Q: The target is molybdenum cofactor guanylyltransferase from Balneatrix alpica: MTEASATQRVGLILAGGAGRRVGGQDKGLLRWQGQPLVSYPAMALRPLVDELWISCNRNPSQYQPYADRLLQDEEPAETYAGPLAGICATLPQLADSVQVLLLSPCDTPGMSPAHWQRFVLQAQANPQRWHYLHSEAGSHYLHAWIPRAYWPLLLDFYRSGERAMHRLLAQLPEPALTVEMDEQALLNLNQMPTEA

The starting nanobody is: QVQLVESGGGLVQAGGSLRLSCAASGRTFDIVVMGWFRQAPGKERESVAAIRLALGETHYADSVKGRFTISRDNSKNTVYLQMNSLKPEDTAVYYCAARVWGGRLSGDNYDYWGQGTQVTVSS

Here is the predicted structure of the unmutated complex.
Amino acid sequence: MTEASATQRVGLILAGGAGRRVGGQDKGLLRWQGQPLVSYPAMALRPLVDELWISCNRNPSQYQPYADRLLQDEEPAETYAGPLAGICATLPQLADSVQVLLLSPCDTPGMSPAHWQRFVLQAQANPQRWHYLHSEAGSHYLHAWIPRAYWPLLLDFYRSGERAMHRLLAQLPEPALTVEMDEQALLNLNQMPTEA
Amino acid sequence: QVQLVESGGGLVQAGGSLRLSCAASGRTFDIVVMGWFRQAPGKERESVAAIRLALGETHYADSVKGRFTISRDNSKNTVYLQMNSLKPEDTAVYYCAARVWGGRLSGDNYDYWGQGTQVTVSS
Repeated sequence: MTEASATQRVGLILAGGAGRRVGGQDKGLLRWQGQPLVSYPAMALRPLVDELWISCNRNPSQYQPYADRLLQDEEPAETYAGPLAGICATLPQLADSVQVLLLSPCDTPGMSPAHWQRFVLQAQANPQRWHYLHSEAGSHYLHAWIPRAYWPLLLDFYRSGERAMHRLLAQLPEPALTVEMDEQALLNLNQMPTEA
Repeated sequence: QVQLVESGGGLVQAGGSLRLSCAASGRTFDIVVMGWFRQAPGKERESVAAIRLALGETHYADSVKGRFTISRDNSKNTVYLQMNSLKPEDTAVYYCAARVWGGRLSGDNYDYWGQGTQVTVSS
């Protein structure tokens, strides 16, 4: 069945974390198997979206090869507001025709192209609903399909000073849907040695 | 690195059908989108149809929706354009194009282009 019309989607990779366990280094640029961590979601998402954007607070020239657009929040380092800051900086910049934000962290390199393809296929069955990944370890809120209809609620939530993803999701008019994914694909790399 | 070869063009009466093929060769693993464009004499090149190869998602120009169908055969690195209910205004050179950077289906920023195949629809 190849008759489905494409929805316009933008992928967003969140690469703005502080990197505290790696001496403040930029986590998305740490190497795993010879490539920067950010390269893995970039390669997996690029064929699934109309554009791929990266939210990063440091080293924009090193992220530029992986994205169609970079966004930096202008927050001072002591006021970093978590992943919602990058998301909310992105939403007003998206063209009116964009219907979905497809969200990924930069630190789950086991999420392969096939894993992302399956997630997108399942989300397309209910494209107007918020989706996120779930595994035996629990909810993975930053692997998400976020339809445009929810963007105003997300912006209002952030602007009110709230930051917790689980509280955001509890406020949705309809509950988000989950997509089950194997836990091994969702392992993150909190302390990843750089390969020399 | 990628070469695109179109085939299947020709002369057809209005109301008839043609099927165009575009075979890709070279570094075809990197291709994420393939599309069809057309250019009539004296007019700008315009998008006709595009397909995201990973998911099979498609986009069509309004002028061809319901009449044209893009499809893929990933095992042959080939995409097709089935053109039904052809009209004289469909007369053009049809170009295949491929994108290796990202999955955008709109616009004409494609990385590789074929040489084109003529489609002529007589009234």

A: All structures and binding effects here are predictions, drawn from assessing computer-modelled interfaces rather than from measurements.

Q: Numbering sequentially along each chain, the first round swaps S to I at position 106, in the binder's CDR3. What happens?

A: It is expected to hurt, so the starting design remains the parent sequence. S106 has no lasting contact, whereas isoleucine rests against target A6. Elsewhere, binder A54 loses its backbone hydrogen bond to target Q117, which may outweigh that gain.

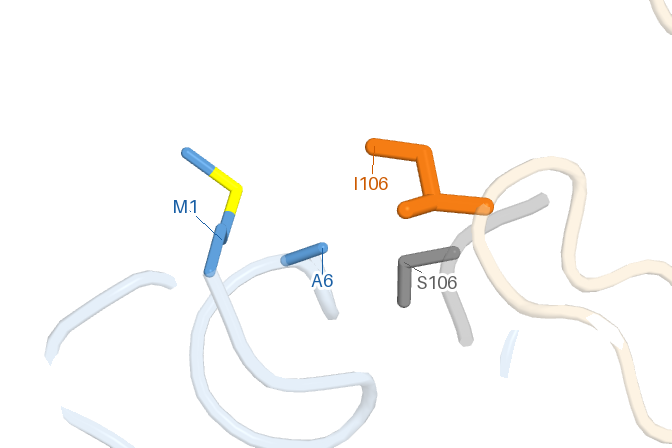
S to I at position 106, with the old side chain gray, the new one orange, and target M1 and A6 blue. Here and below, any dashes link polar atoms that lie close in one sampled model; the description keeps to bonds found in a majority of the models.

Q: What about A to F at position 54 and E to W at position 57 in CDR2, with W to Y at position 101 in CDR3?

A: This is a far poorer predicted binder and is dropped. In the parent sequence, A54 hydrogen-bonds to target Q117, E57 engages target R9 and Q124, and W101 lies against target R46, A67 and D68. The variant cannot be placed reliably, and no single swap can be blamed.

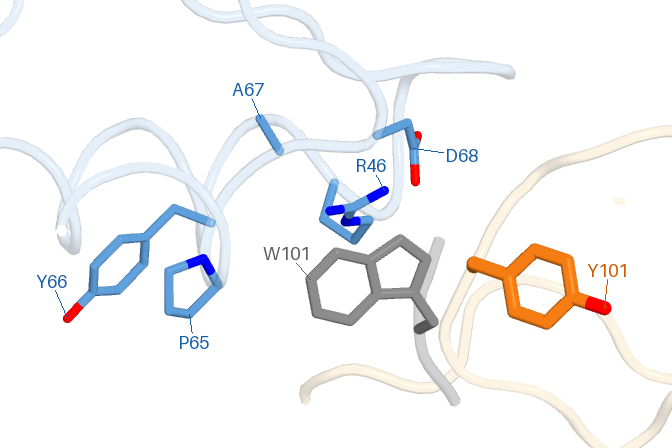
W to Y at position 101, near target R46, A67 and D68.

Q: And E to S at position 57 alone?

A: That is predicted to be very harmful, so E57 stays. The glutamate forms a salt bridge with target R9 and a hydrogen bond with target Q124. Short, uncharged serine probably cannot replace these links, and no dependable binding arrangement emerges.

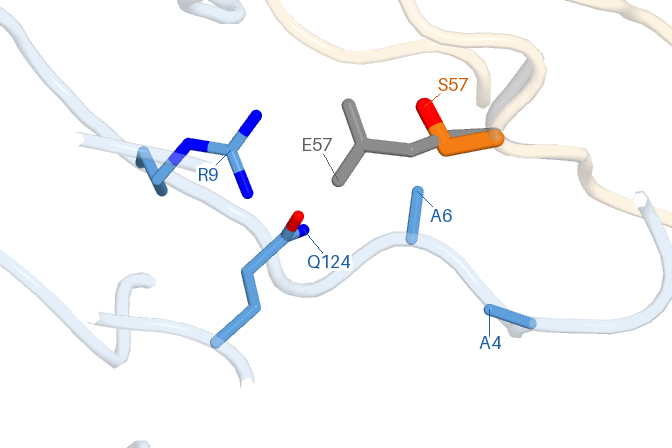
E to S at position 57, overlaid on the earlier pose beside target R9 and Q124.

Q: How does V to T at position 32, in CDR1, fare?

A: It outperforms the parent sequence in silico and takes its place. Threonine is shaped much like valine and still sits against target P47, but the binder shifts. Its R52 now meets target V49, R104 forms a salt bridge with target E3, and L105 makes a backbone hydrogen bond to target D50. These gains may outweigh the lost hydrogen bonds to target Q117 and D68 and the lost contact with target L121.

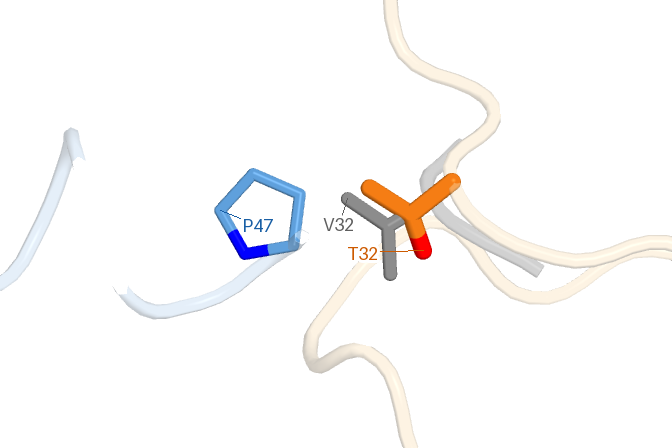
V to T at position 32, beside target P47.

Q: The next round combines E to D at position 57, S to E at position 106 and G to N at position 107. What is the result?

A: The set is expected to hurt badly and is discarded, with no trustworthy pose to inspect. Aspartate may be too short for E57's links to target R9 and Q124. Binder S106 and G107 both graze target E3, so a new negative charge there might be repelled. Neither explanation is tested separately.

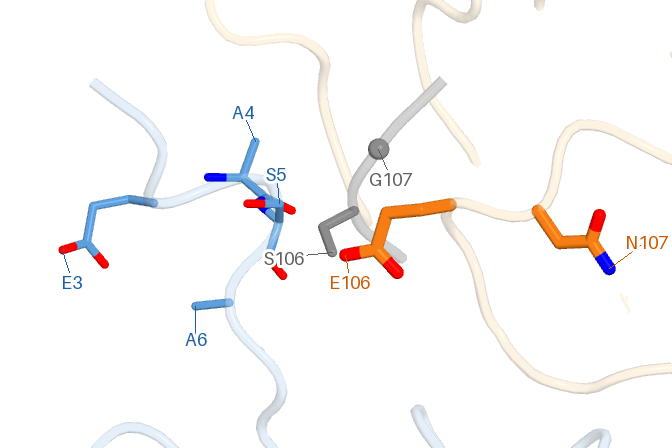
S to E at position 106 and G to N at position 107, near target E3 and A6.

Q: What of V to I at position 33, T to A at position 58 and S to I at position 106?

A: Together they give a far better predicted binder, the new parent sequence. Positions 33 in CDR1 and 58 in CDR2 have no persistent target contact before or after. Where serine only brushed the target's N-terminal loop, I106 nestles against its E3, A6 and Q8, with a backbone-to-backbone hydrogen bond to A6.

Binder R52 gains hydrogen bonds to the backbone of target P47 and V49, and A54 regains target Q117. Meanwhile, binder G103 loses its backbone bond to target R46, and R104 its polar links to target E3 and T7. The same isoleucine swap was unfavorable in the first round, so its value seems to depend on the surrounding sequence, and the credit belongs to the group.

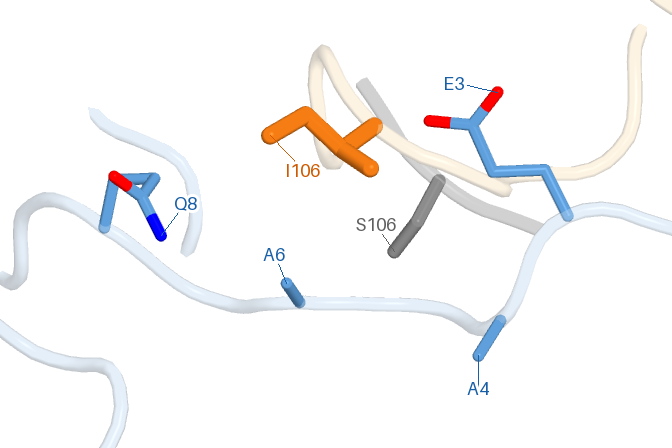
S to I at position 106, with target E3, A6 and Q8.

Q: What does L to S at position 55, in CDR2, do?

A: It underperforms severely in silico, and leucine is retained. L55 covers a hydrophobic patch formed by the target's helical residues L48, V120 and L121. Small, polar serine would probably leave that patch uncovered, though the variant's placement is uncertain.

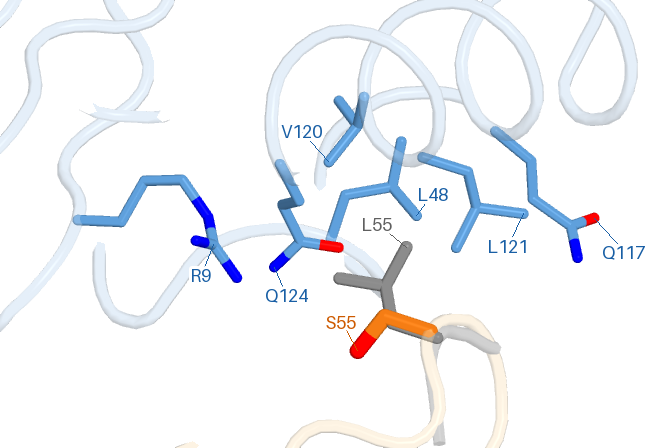
L to S at position 55, overlaid on the earlier pose near target L48, V120 and L121.

Q: And I to V at position 106?

A: Valine is predicted to be very harmful, so isoleucine stays. The close fit against target E3, A6 and Q8 dwindles to a glancing touch on E3. The backbone bond to A6 disappears, as does binder L105's bond to target D50. In this setting, isoleucine's extra carbon appears to help seat the loop.

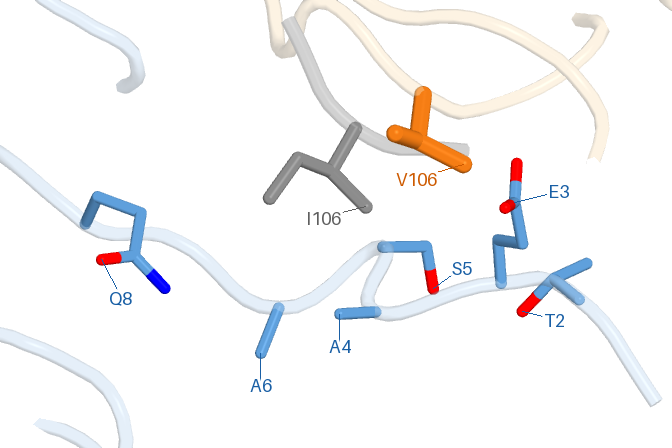
I to V at position 106, with target E3, A6 and Q8.

Q: How about D to N at position 111, in CDR3?

A: This swap is expected to help and joins the parent sequence. It removes a negative charge, but neither residue holds a contact with the target, and binder R104 loses a salt bridge to target E51. The contacts do not explain the gain.

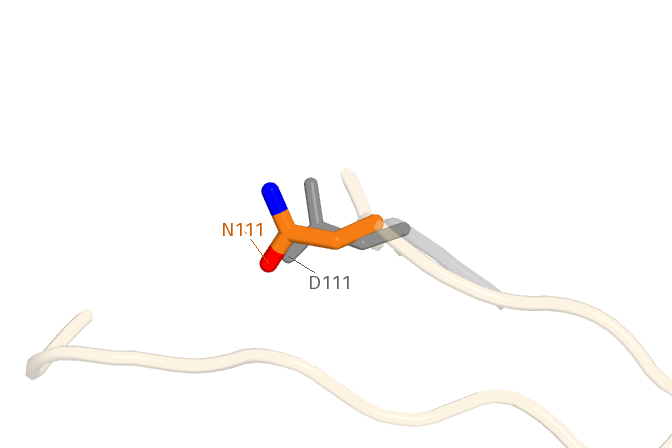
D to N at position 111, with no target residue near enough to draw.

Q: What follows from W to E at position 101?

A: It is predicted to be harmless but no real improvement, so it is not carried forward. By now W101 only skims target R46, and glutamate finds no regular partner. A position that was well engaged at the start seems to have become peripheral.

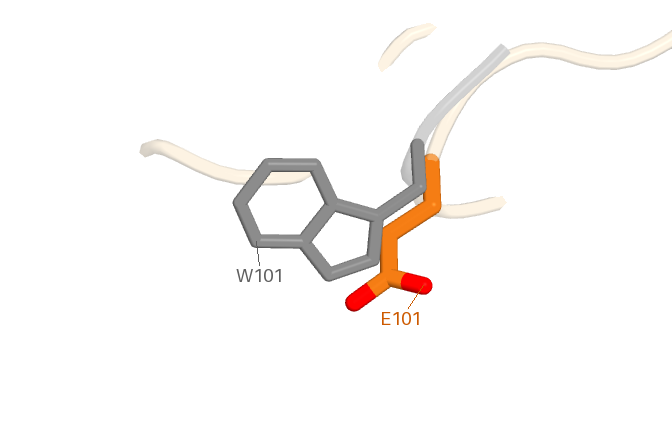
W to E at position 101, with no target residue near enough to draw.

Q: Next come A to V at position 54, G to A at position 103 and I to K at position 106. How do they do?

A: They make a much poorer predicted binder and are set aside. V54 leans on target P47 and Q117 without alanine's backbone hydrogen bond. Position 103 trades faint contact with target V49 and D50 for faint contact with D68, and K106 loses isoleucine's hold on the N-terminal loop.

The binder shifts, bringing L55 against target Q117 and W101 against target R46, while R52 loses its bonds to the target backbone and its contact with L48. These losses plausibly matter, but each swap's share is unknown.

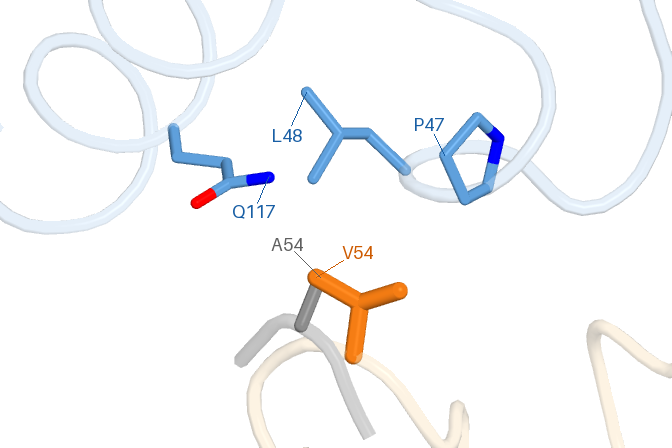
A to V at position 54, near target P47, L48 and Q117.

Q: What about G to L at position 103 by itself?

A: Leucine is expected to hurt greatly, and glycine remains. G103 lightly touches target V49 and D50, while the variant has no convincing pose. There may be little room for a side chain, or CDR3 may need glycine's backbone flexibility.

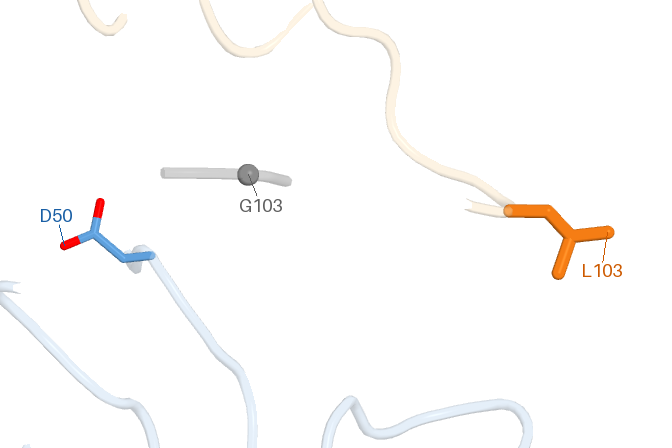
G to L at position 103, overlaid on the earlier pose beside target D50.

Q: Another round brings T to L at position 32, R to I at position 52 and H to R at position 59. What is predicted?

A: The combination strongly underperforms in silico and is not kept. The binder sits differently, with L32 against target R46 and P47. I52 only brushes the target, lacking arginine's salt bridge to D50 and hydrogen bonds to the backbone. R59 gives up histidine's hydrogen bond to target E3, meets target Q8 and pairs with D50, but lies near the positive target R9. Losing R52's network is a plausible cause, though it is not isolated.

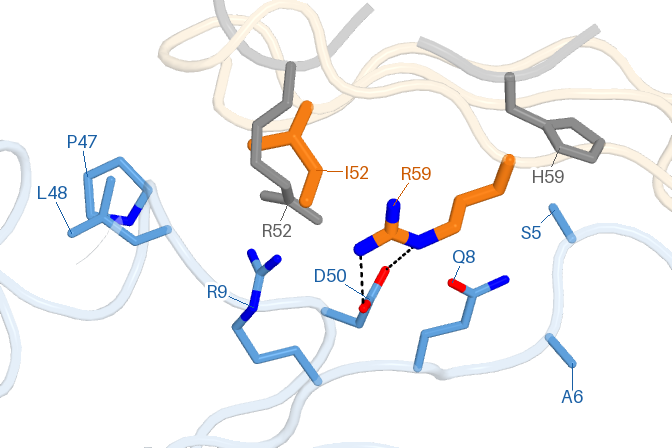
R to I at position 52 and H to R at position 59, near target Q8, R9, P47 and D50.

Q: And L to F at position 55, R to Q at position 104 and I to L at position 106?

A: These are predicted to be very harmful together, leaving the parent sequence unchanged. In it, L55 fits the target's hydrophobic patch, R104 lies along target S5, T7 and D50, and I106 holds the N-terminal loop. The variant has no reliable placement. Shape may matter as well as hydrophobicity at positions 55 and 106, but the loss of arginine could also be responsible.

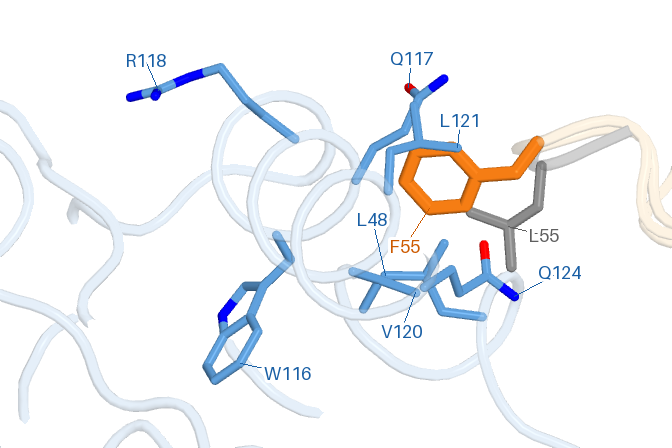
L to F at position 55, overlaid on the earlier pose near target L48, V120 and L121.

Q: What happens with G to S at position 103?

A: The result is a far poorer predicted binder, so glycine stays. Serine loses the light contact with target V49 and D50, and the binder shifts. W101 gains contact with target R46, but H59 loses its hydrogen bond to target E3, and R104 leaves target S5 and T7. Since both small serine and bulky leucine fare badly, the loop may need a backbone shape that suits glycine.

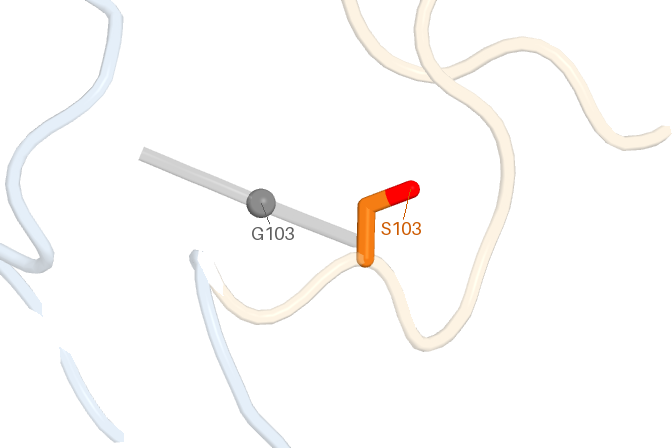
G to S at position 103, with the old binder overlaid on the new pose and no target residue near enough to draw.

Q: Which design is best overall?

A: It carries V to T at position 32, V to I at position 33, T to A at position 58, S to I at position 106 and D to N at position 111. It is a far better predicted binder than the start, with a confidently modelled interface: QVQLVESGGGLVQAGGSLRLSCAASGRTFDITIMGWFRQAPGKERESVAAIRLALGEAHYADSVKGRFTISRDNSKNTVYLQMNSLKPEDTAVYYCAARVWGGRLIGDNYNYWGQGTQVTVSS

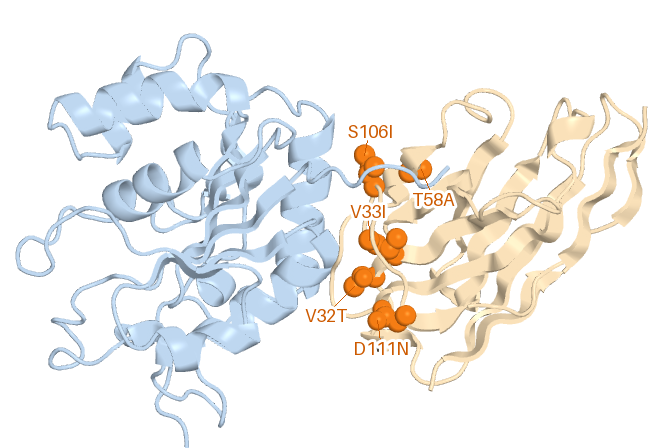
The whole final complex, with the target pale blue, the binder pale orange and side chains that differ from the start as orange spheres.

Q: What does this target want from a binder?

A: In CDR2, the predictions favor leucine at 55 over target L48, V120 and L121, and glutamate at 57 reaching target R9 and Q124. Arginine at 52 links to target D50 and the nearby backbone, despite lying close to R9. Binder A54 and H59 add hydrogen bonds, and in CDR1 a compact threonine at 32 suits target P47.

In CDR3, they favor glycine at 103 and, alongside the other retained swaps, isoleucine at 106 against the target's N-terminal loop, with R104 and the L105 backbone engaging target D50. Position 101 tolerates glutamate, and neutral asparagine is preferred to aspartate at 111.

They argue against serine at 55 or 57, shortening isoleucine to valine at 106, and adding a side chain at 103. Replacing R52 or enlarging A54 also looks risky, though that evidence comes only from combined swaps.